Substitutions in a nanobody against a sulfite reductase

A methionine, with its flexible, nonpolar side chain, sits on a helix in the binding site of the target, a sulfite reductase from Thermodesulfobacteriota. The binder is a 119-residue nanobody, numbered sequentially along its chain rather than by an antibody scheme. All structures and binding effects here are model predictions, and experiments might show otherwise.

Target sequence: METVEYMGKTFSVDEDGFIDDFNNYCPEWLQWVKTVEGIDEINDEHMKLVVVLRDYYAKNGIAPMVRILSKTTGFKLKHIYELFPSGPGKGACKMAALPKPTGCV

Starting nanobody: QVQLVESGGGLVQPGGSLRLSCAASGSITYILNMGWYRQAPGEQRESVASMSLAGSTRYADSVKGRFTISRDNAKNTVALQMNSLKPEDTAVYYCHAFVYVSGRLGNYWGQGTQVTVSS

A model of the two together, with the target as the first chain:
């Protein structure tokens, strides 16, 4: 386990940079992942992905498959990569403070 | 622009109950997490309970089984039902929200409401 310190907050992350506590969801975490992804500004579309991912995970115990995420948000996969350069798994799920996904690699 | 308003504090005897309520107003896209902190005189502010937009709850160990958080996402409100109150629960209770407003993320705080548990 690794430690990330950002803007006065400390996060415990796995070897791939995923937070180890779903409830450690705060502005500093999202801003940290924004930095890691190289995102200029978090916008409404980023937040729609994050909210949809967290809702699905809370109901199902796993992250959605990419086709489900795309259908639910209305975003094509290409657009999701435009929003999160590391993609839906390594980018969007990480910002959403989900554990490292097995289903949306 | 975002405001949080608490209500429901007061004086109660040990073993009694209180219900705190908090409403968020303003231009809000998402309230990502909403809950309660408390601060006793001379102490640091501590998290008491919270609930995310997805319905995940968190409680401080000292209040588990006695306090219950609930949230109405349509009304942007959170409530804290406090049962079996103890003198050590005496504090100012602050509503807190983790909010996204088009382009900005932030933490917002209410003005606080006093809870006093005394015989």

That methionine, M47, initially contacts binder residues Y30, L32, Y100 and L105. Each round makes two substitutions in the binder and compares the variant with the parent, the best design so far.

Round 1 makes I31->V in CDR1 and T57->A in CDR2, and predicted affinity is about maintained. Position 31 has no steady contact in either form, and the alanine gives up only a marginal one with target N23. Binder R58 gains contact with N23 as S56 leaves target F22. The parent is unchanged.

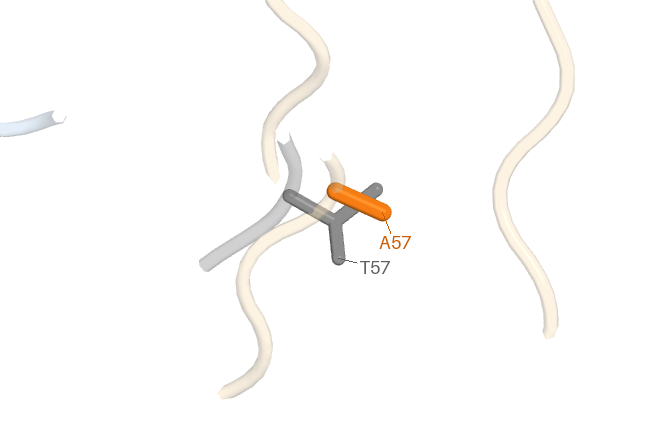
T57->A, with no target residue near enough to draw; close-ups show old side chains in gray, new ones in orange and target residues in blue. Here and below, any dashes link polar atoms that lie close in one sampled model; only those that persist from model to model count as bonds in the text.

Round 2 introduces Y30->I in CDR1 and G106->H in CDR3, and the variant is predicted to associate far less readily. The parent's Y30 lies against target M47 and V51, while G106 grazes P27. The variant cannot be placed reliably, so either the lost ring or the added bulk could be responsible.

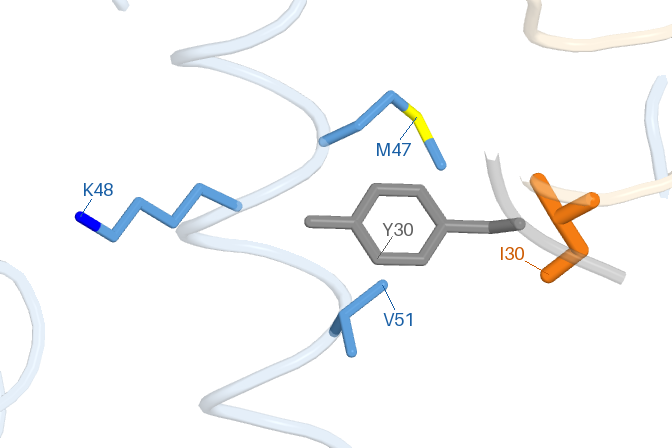
Y30->I beside target M47, K48 and V51.

Once Y30->R and L32->F enter CDR1 in round 3, the nanobody becomes a far weaker predicted binder, with no dependable pose. Arginine brings charge to the nonpolar M47 and V51 surface, and phenylalanine may crowd the space L32 occupies against target Y25 and M47.

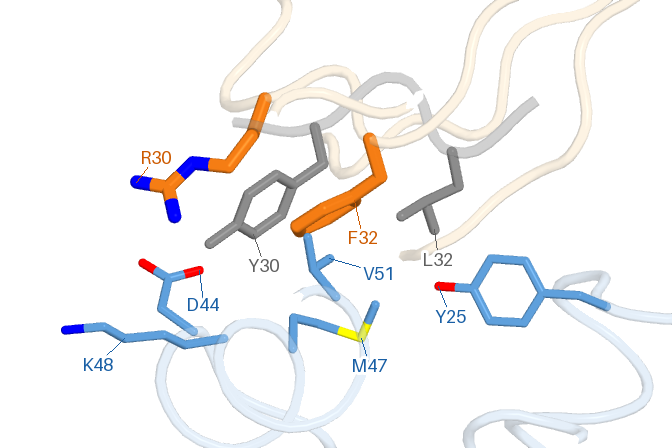
Y30->R and L32->F near target Y25, M47 and V51.

In round 4, L32->W in CDR1 with F98->I in CDR3 gives a variant predicted to bind far worse than the parent. F98 normally covers target Y25, C26, P27 and L30. Both replacements are hydrophobic, yet no clear binding mode emerges, which suggests that shape matters as well.

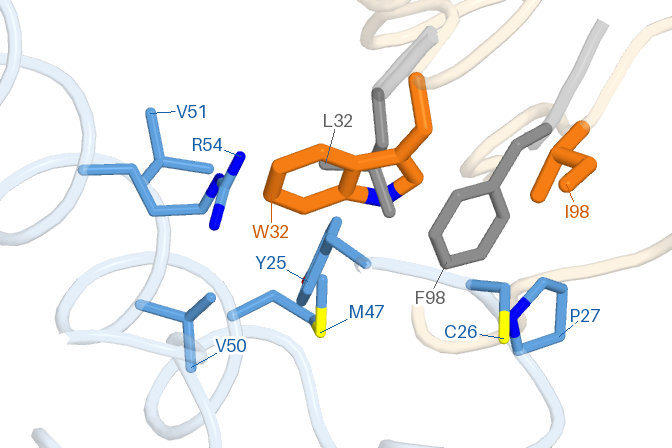
L32->W and F98->I near target Y25, C26, P27 and M47.

Round 5 pairs S56->T in CDR2 with N107->D in CDR3 and produces roughly equivalent predicted binding. Threonine keeps the contact with target F22 and adds N23. Aspartate still rests on P27 but puts a negative charge near target E28, so a small gain and a small penalty may cancel. Neither is retained.

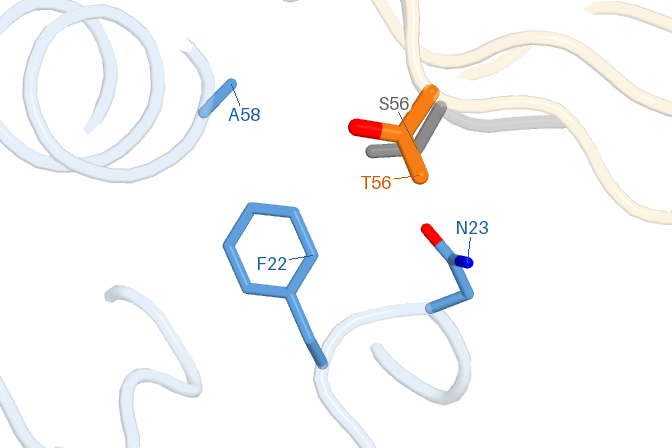
S56->T beside target F22, N23 and A58.

Round 6, with Y30->V in CDR1 and S102->Q in CDR3, brings a steep decline in computed affinity. S102 only brushes target D44, so the shortened side chain over M47 and V51 is the likelier cause, though the variant's placement is too uncertain to tell.

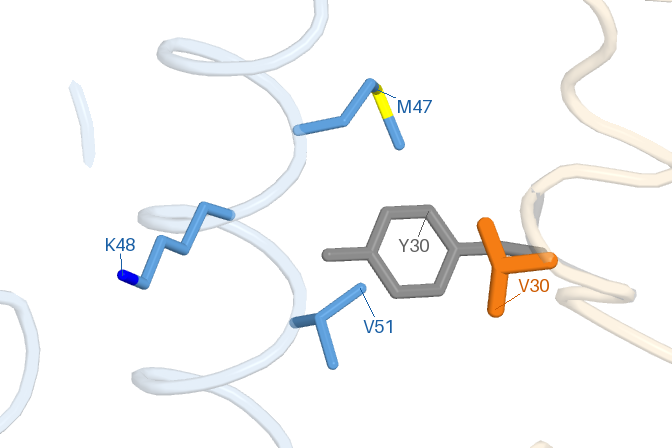
Y30->V laid onto the parent's pose, near target M47, K48 and V51.

With S52->D in CDR2 and G103->R in CDR3 in round 7, predicted affinity increases. Aspartate turns a slight contact with target R54 into a salt bridge. Arginine reaches lightly along the acidic stretch from E41 to D44, where glycine only skimmed I42 and D44. Binder R58 also gains N23, while S56 loses F22. Charge pairing may help at either position, and both substitutions enter the parent.

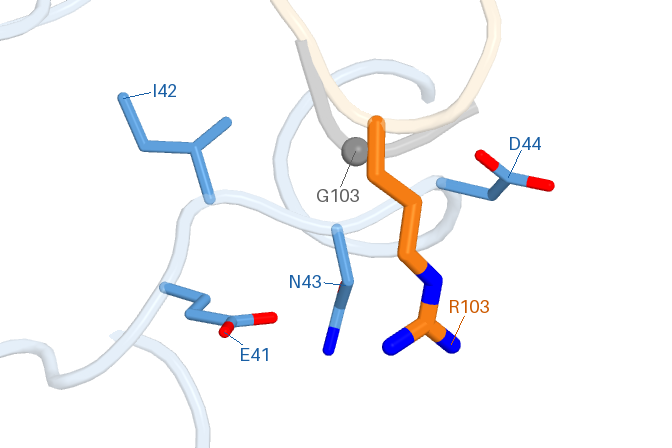
G103->R beside target E41, I42, N43 and D44.

Round 8 makes L32->M in CDR1 and F98->M in CDR3, and the variant is expected to associate far less readily. No reliable pose remains. Flexible methionines may be poor replacements for the branched leucine on target M47 and the flat ring spanning Y25 to L30.

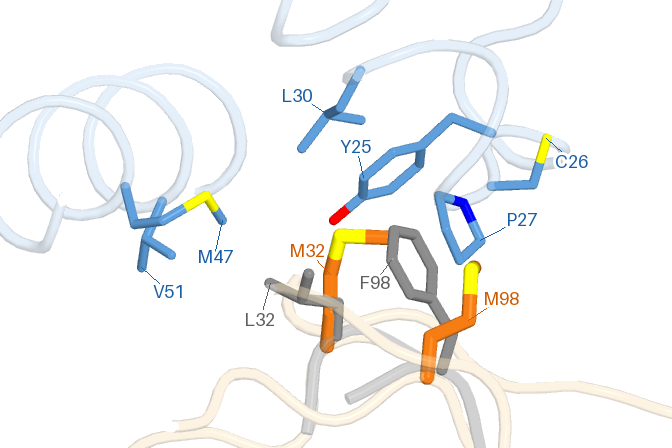
L32->M and F98->M laid onto the parent's pose, near target Y25, P27, L30 and M47.

Once Y100->F and N107->F are introduced into CDR3 in round 9, the design becomes a far weaker predicted binder. The parent's Y100 rests on target M47 and D44 and hydrogen-bonds to both the side chain and backbone of D44. Phenylalanine lacks the hydroxyl for this, but the new ring at 107, beside P27, could also explain why the pose is unresolved.

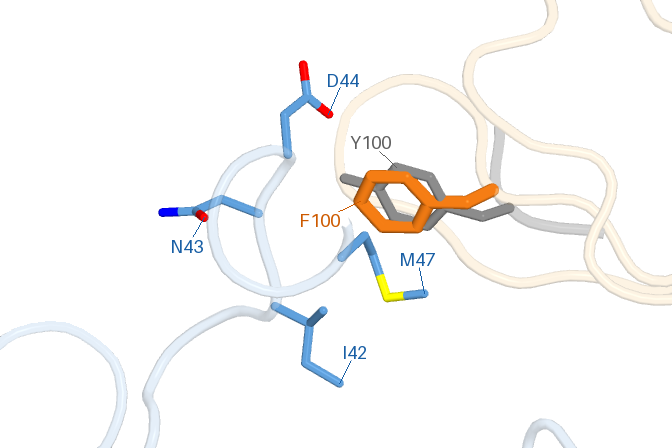
Y100->F near target I42, N43, D44 and M47.

In round 10, T57->A in CDR2 with L105->V in CDR3 gives a variant predicted to bind better than the parent. Valine trades leucine's contact with target M47 for P27 and Q31 while keeping L30, so the shorter side chain appears to suit this helix. Binder Y100 also gains contact with N43, and R103 with E41. Position 57 has no steady contact in either form, which points toward V105 without isolating it. Both are carried forward.

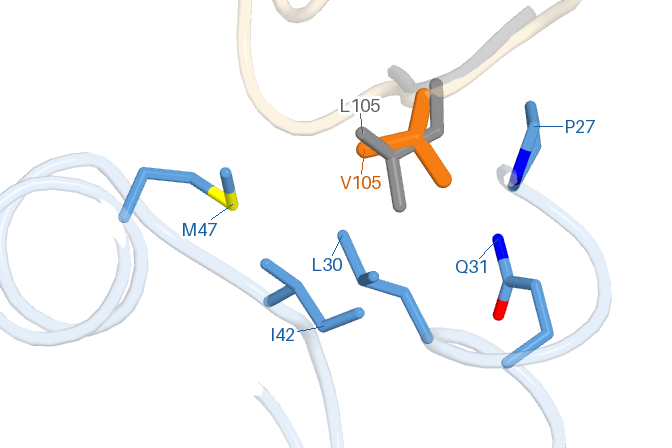
L105->V among target P27, L30, Q31, I42 and M47.

Round 11 combines Y30->V in CDR1 with R103->T in CDR3 and produces far looser predicted binding, without a trustworthy pose. In the parent, R103 now lies against target E41 and N43 and forms a salt bridge with E41. Threonine cannot supply that charge, and valine again offers little to cover M47 and V51.

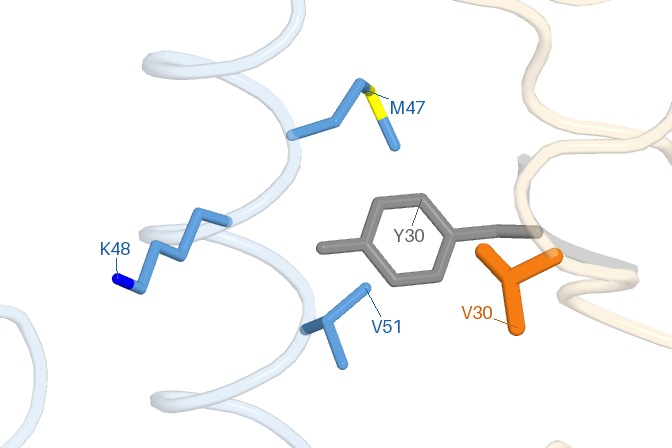
Y30->V laid onto the parent's pose, near target M47, K48 and V51.

Round 12, with D52->S in CDR2 and V101->Y in CDR3, brings an improvement in computed affinity. Restoring serine removes the salt bridge to target R54, and neither residue at 101 touches the target steadily. Binder R58 gains contact with N24 but loses a hydrogen bond to the N23 backbone. These contacts do not explain the gain, although the R54 bridge appears dispensable. The variant becomes the parent.

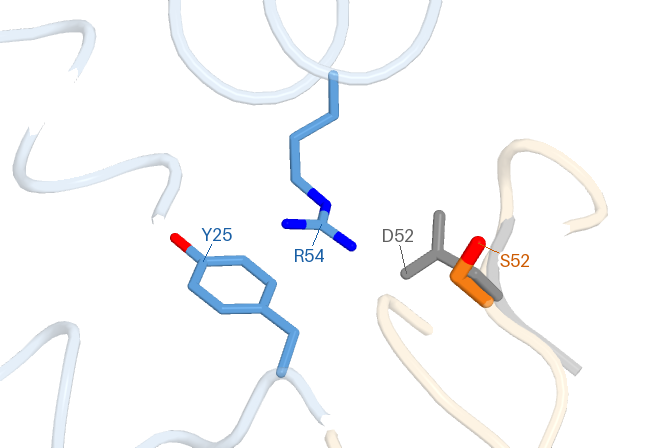
D52->S beside target Y25 and R54.

With A54->L in CDR2 and Y100->I in CDR3 in round 13, predicted affinity decreases sharply and the pose becomes uncertain. Isoleucine cannot make the tyrosine's hydrogen bonds to target D44. Leucine may also be too large where alanine just reaches target R54, D55 and A58.

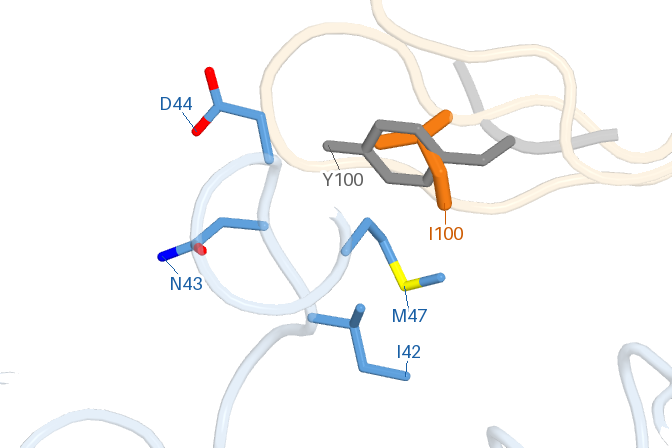
Y100->I near target I42, N43, D44 and M47.

Round 14 places F98->Y and Y100->R in CDR3, and the variant is predicted to associate far less readily, with no settled pose. The first adds a hydroxyl against the largely nonpolar patch around target P27. The second could in principle pair with D44, but removes the ring that rests on M47.

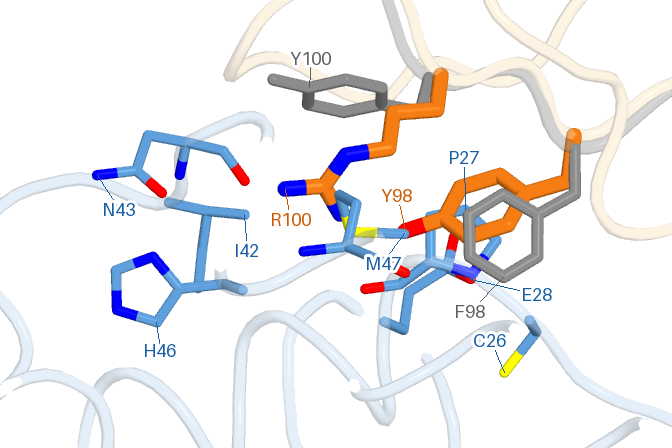
F98->Y and Y100->R laid onto the parent's pose, near target C26, P27, N43 and M47.

Once Y30->F in CDR1 and S56->D in CDR2 are introduced in round 15, the nanobody becomes a weaker predicted binder. Phenylalanine keeps the contacts with target M47 and V51 and, unlike the other replacements at 30, comes with a defined pose, suggesting that the ring matters. Aspartate presses on F22, which serine only grazed. The loss could reflect the missing hydroxyl or a charge placed against an aromatic ring.

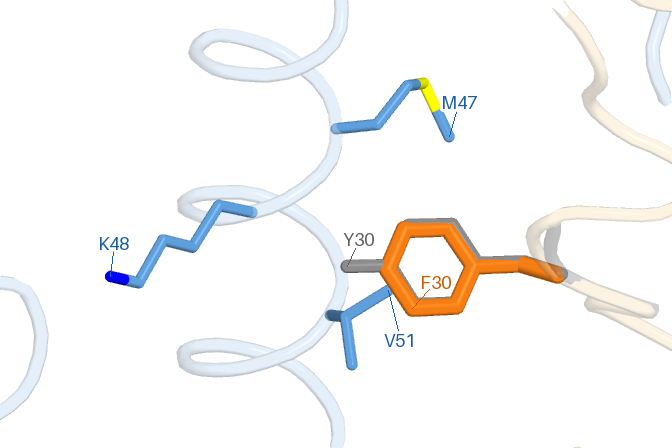
Y30->F beside target M47, K48 and V51.

In round 16, N33->Y in CDR1 with V105->S in CDR3 gives a variant expected to bind far worse than the parent. Tyrosine replaces a hydrogen bond to the target Y25 backbone with one to the N23 backbone and rests on both residues. Small, polar serine scarcely reaches P27, L30 and Q31. Binder Y100 gains a hydrogen bond to the N43 backbone, but R58 loses N24 and N107 loses its hydrogen bond to E28. The new contacts apparently do not compensate.

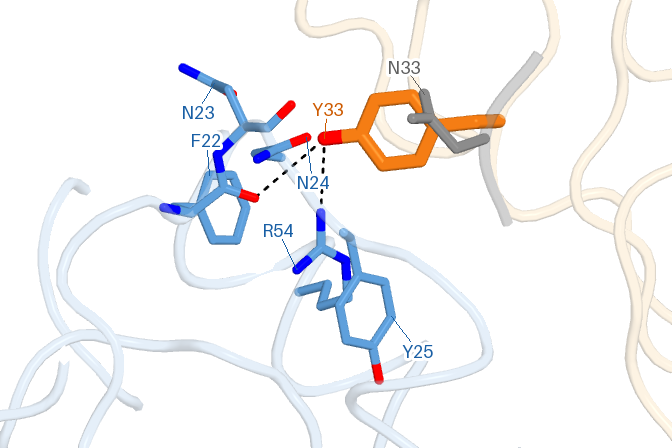
N33->Y near target F22, N23, N24, Y25 and R54.

Round 17 makes R58->E in CDR2 and F98->W in CDR3 and produces far looser predicted binding, with no credible pose. Glutamate reverses the charge of a side chain lying along target N23 and N24. Tryptophan may overfill the patch around P27, consistent with the poor showing of every variant that replaces F98.

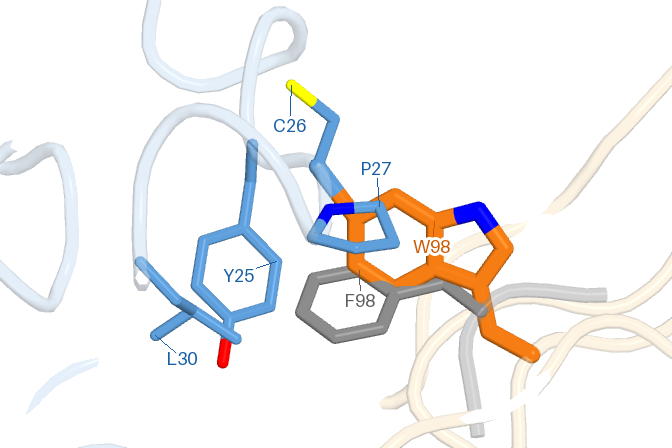
F98->W beside target Y25, C26, P27 and L30.

The best design is the round 12 variant, which differs from the start by T57->A, V101->Y, G103->R and L105->V. It is predicted to bind far better than the starting nanobody, and its interface is modelled with confidence.

Final nanobody: QVQLVESGGGLVQPGGSLRLSCAASGSITYILNMGWYRQAPGEQRESVASMSLAGSARYADSVKGRFTISRDNAKNTVALQMNSLKPEDTAVYYCHAFVYYSRRVGNYWGQGTQVTVSS

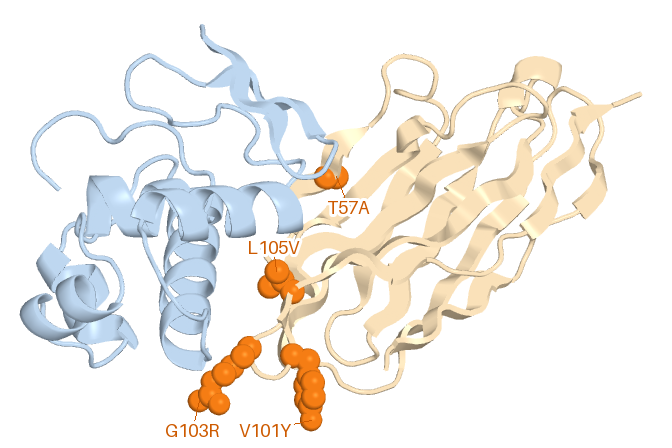
The final complex, with the target in pale blue, the binder in pale orange and side chains that differ from the start as orange spheres.

Because substitutions come in pairs, the preferences at single positions are inferences. The predictions favor a closely fitted hydrophobic center: binder Y30 on target M47 and V51, L32 on Y25 and M47, L53 on V51, and F98 across Y25, C26, P27 and L30. Position 100 appears to need tyrosine, with a ring for M47 and a hydroxyl for D44, and position 105 a compact nonpolar side chain for P27, L30 and Q31.

Around that center, the predictions favor binder R103 paired with target E41, R58 along N23 and N24, and asparagines at 33 and 107 that hydrogen-bond to the Y25 backbone and E28. They argue against removing the ring at 30, reshaping L32 or F98, replacing Y100, or making position 105 small and polar.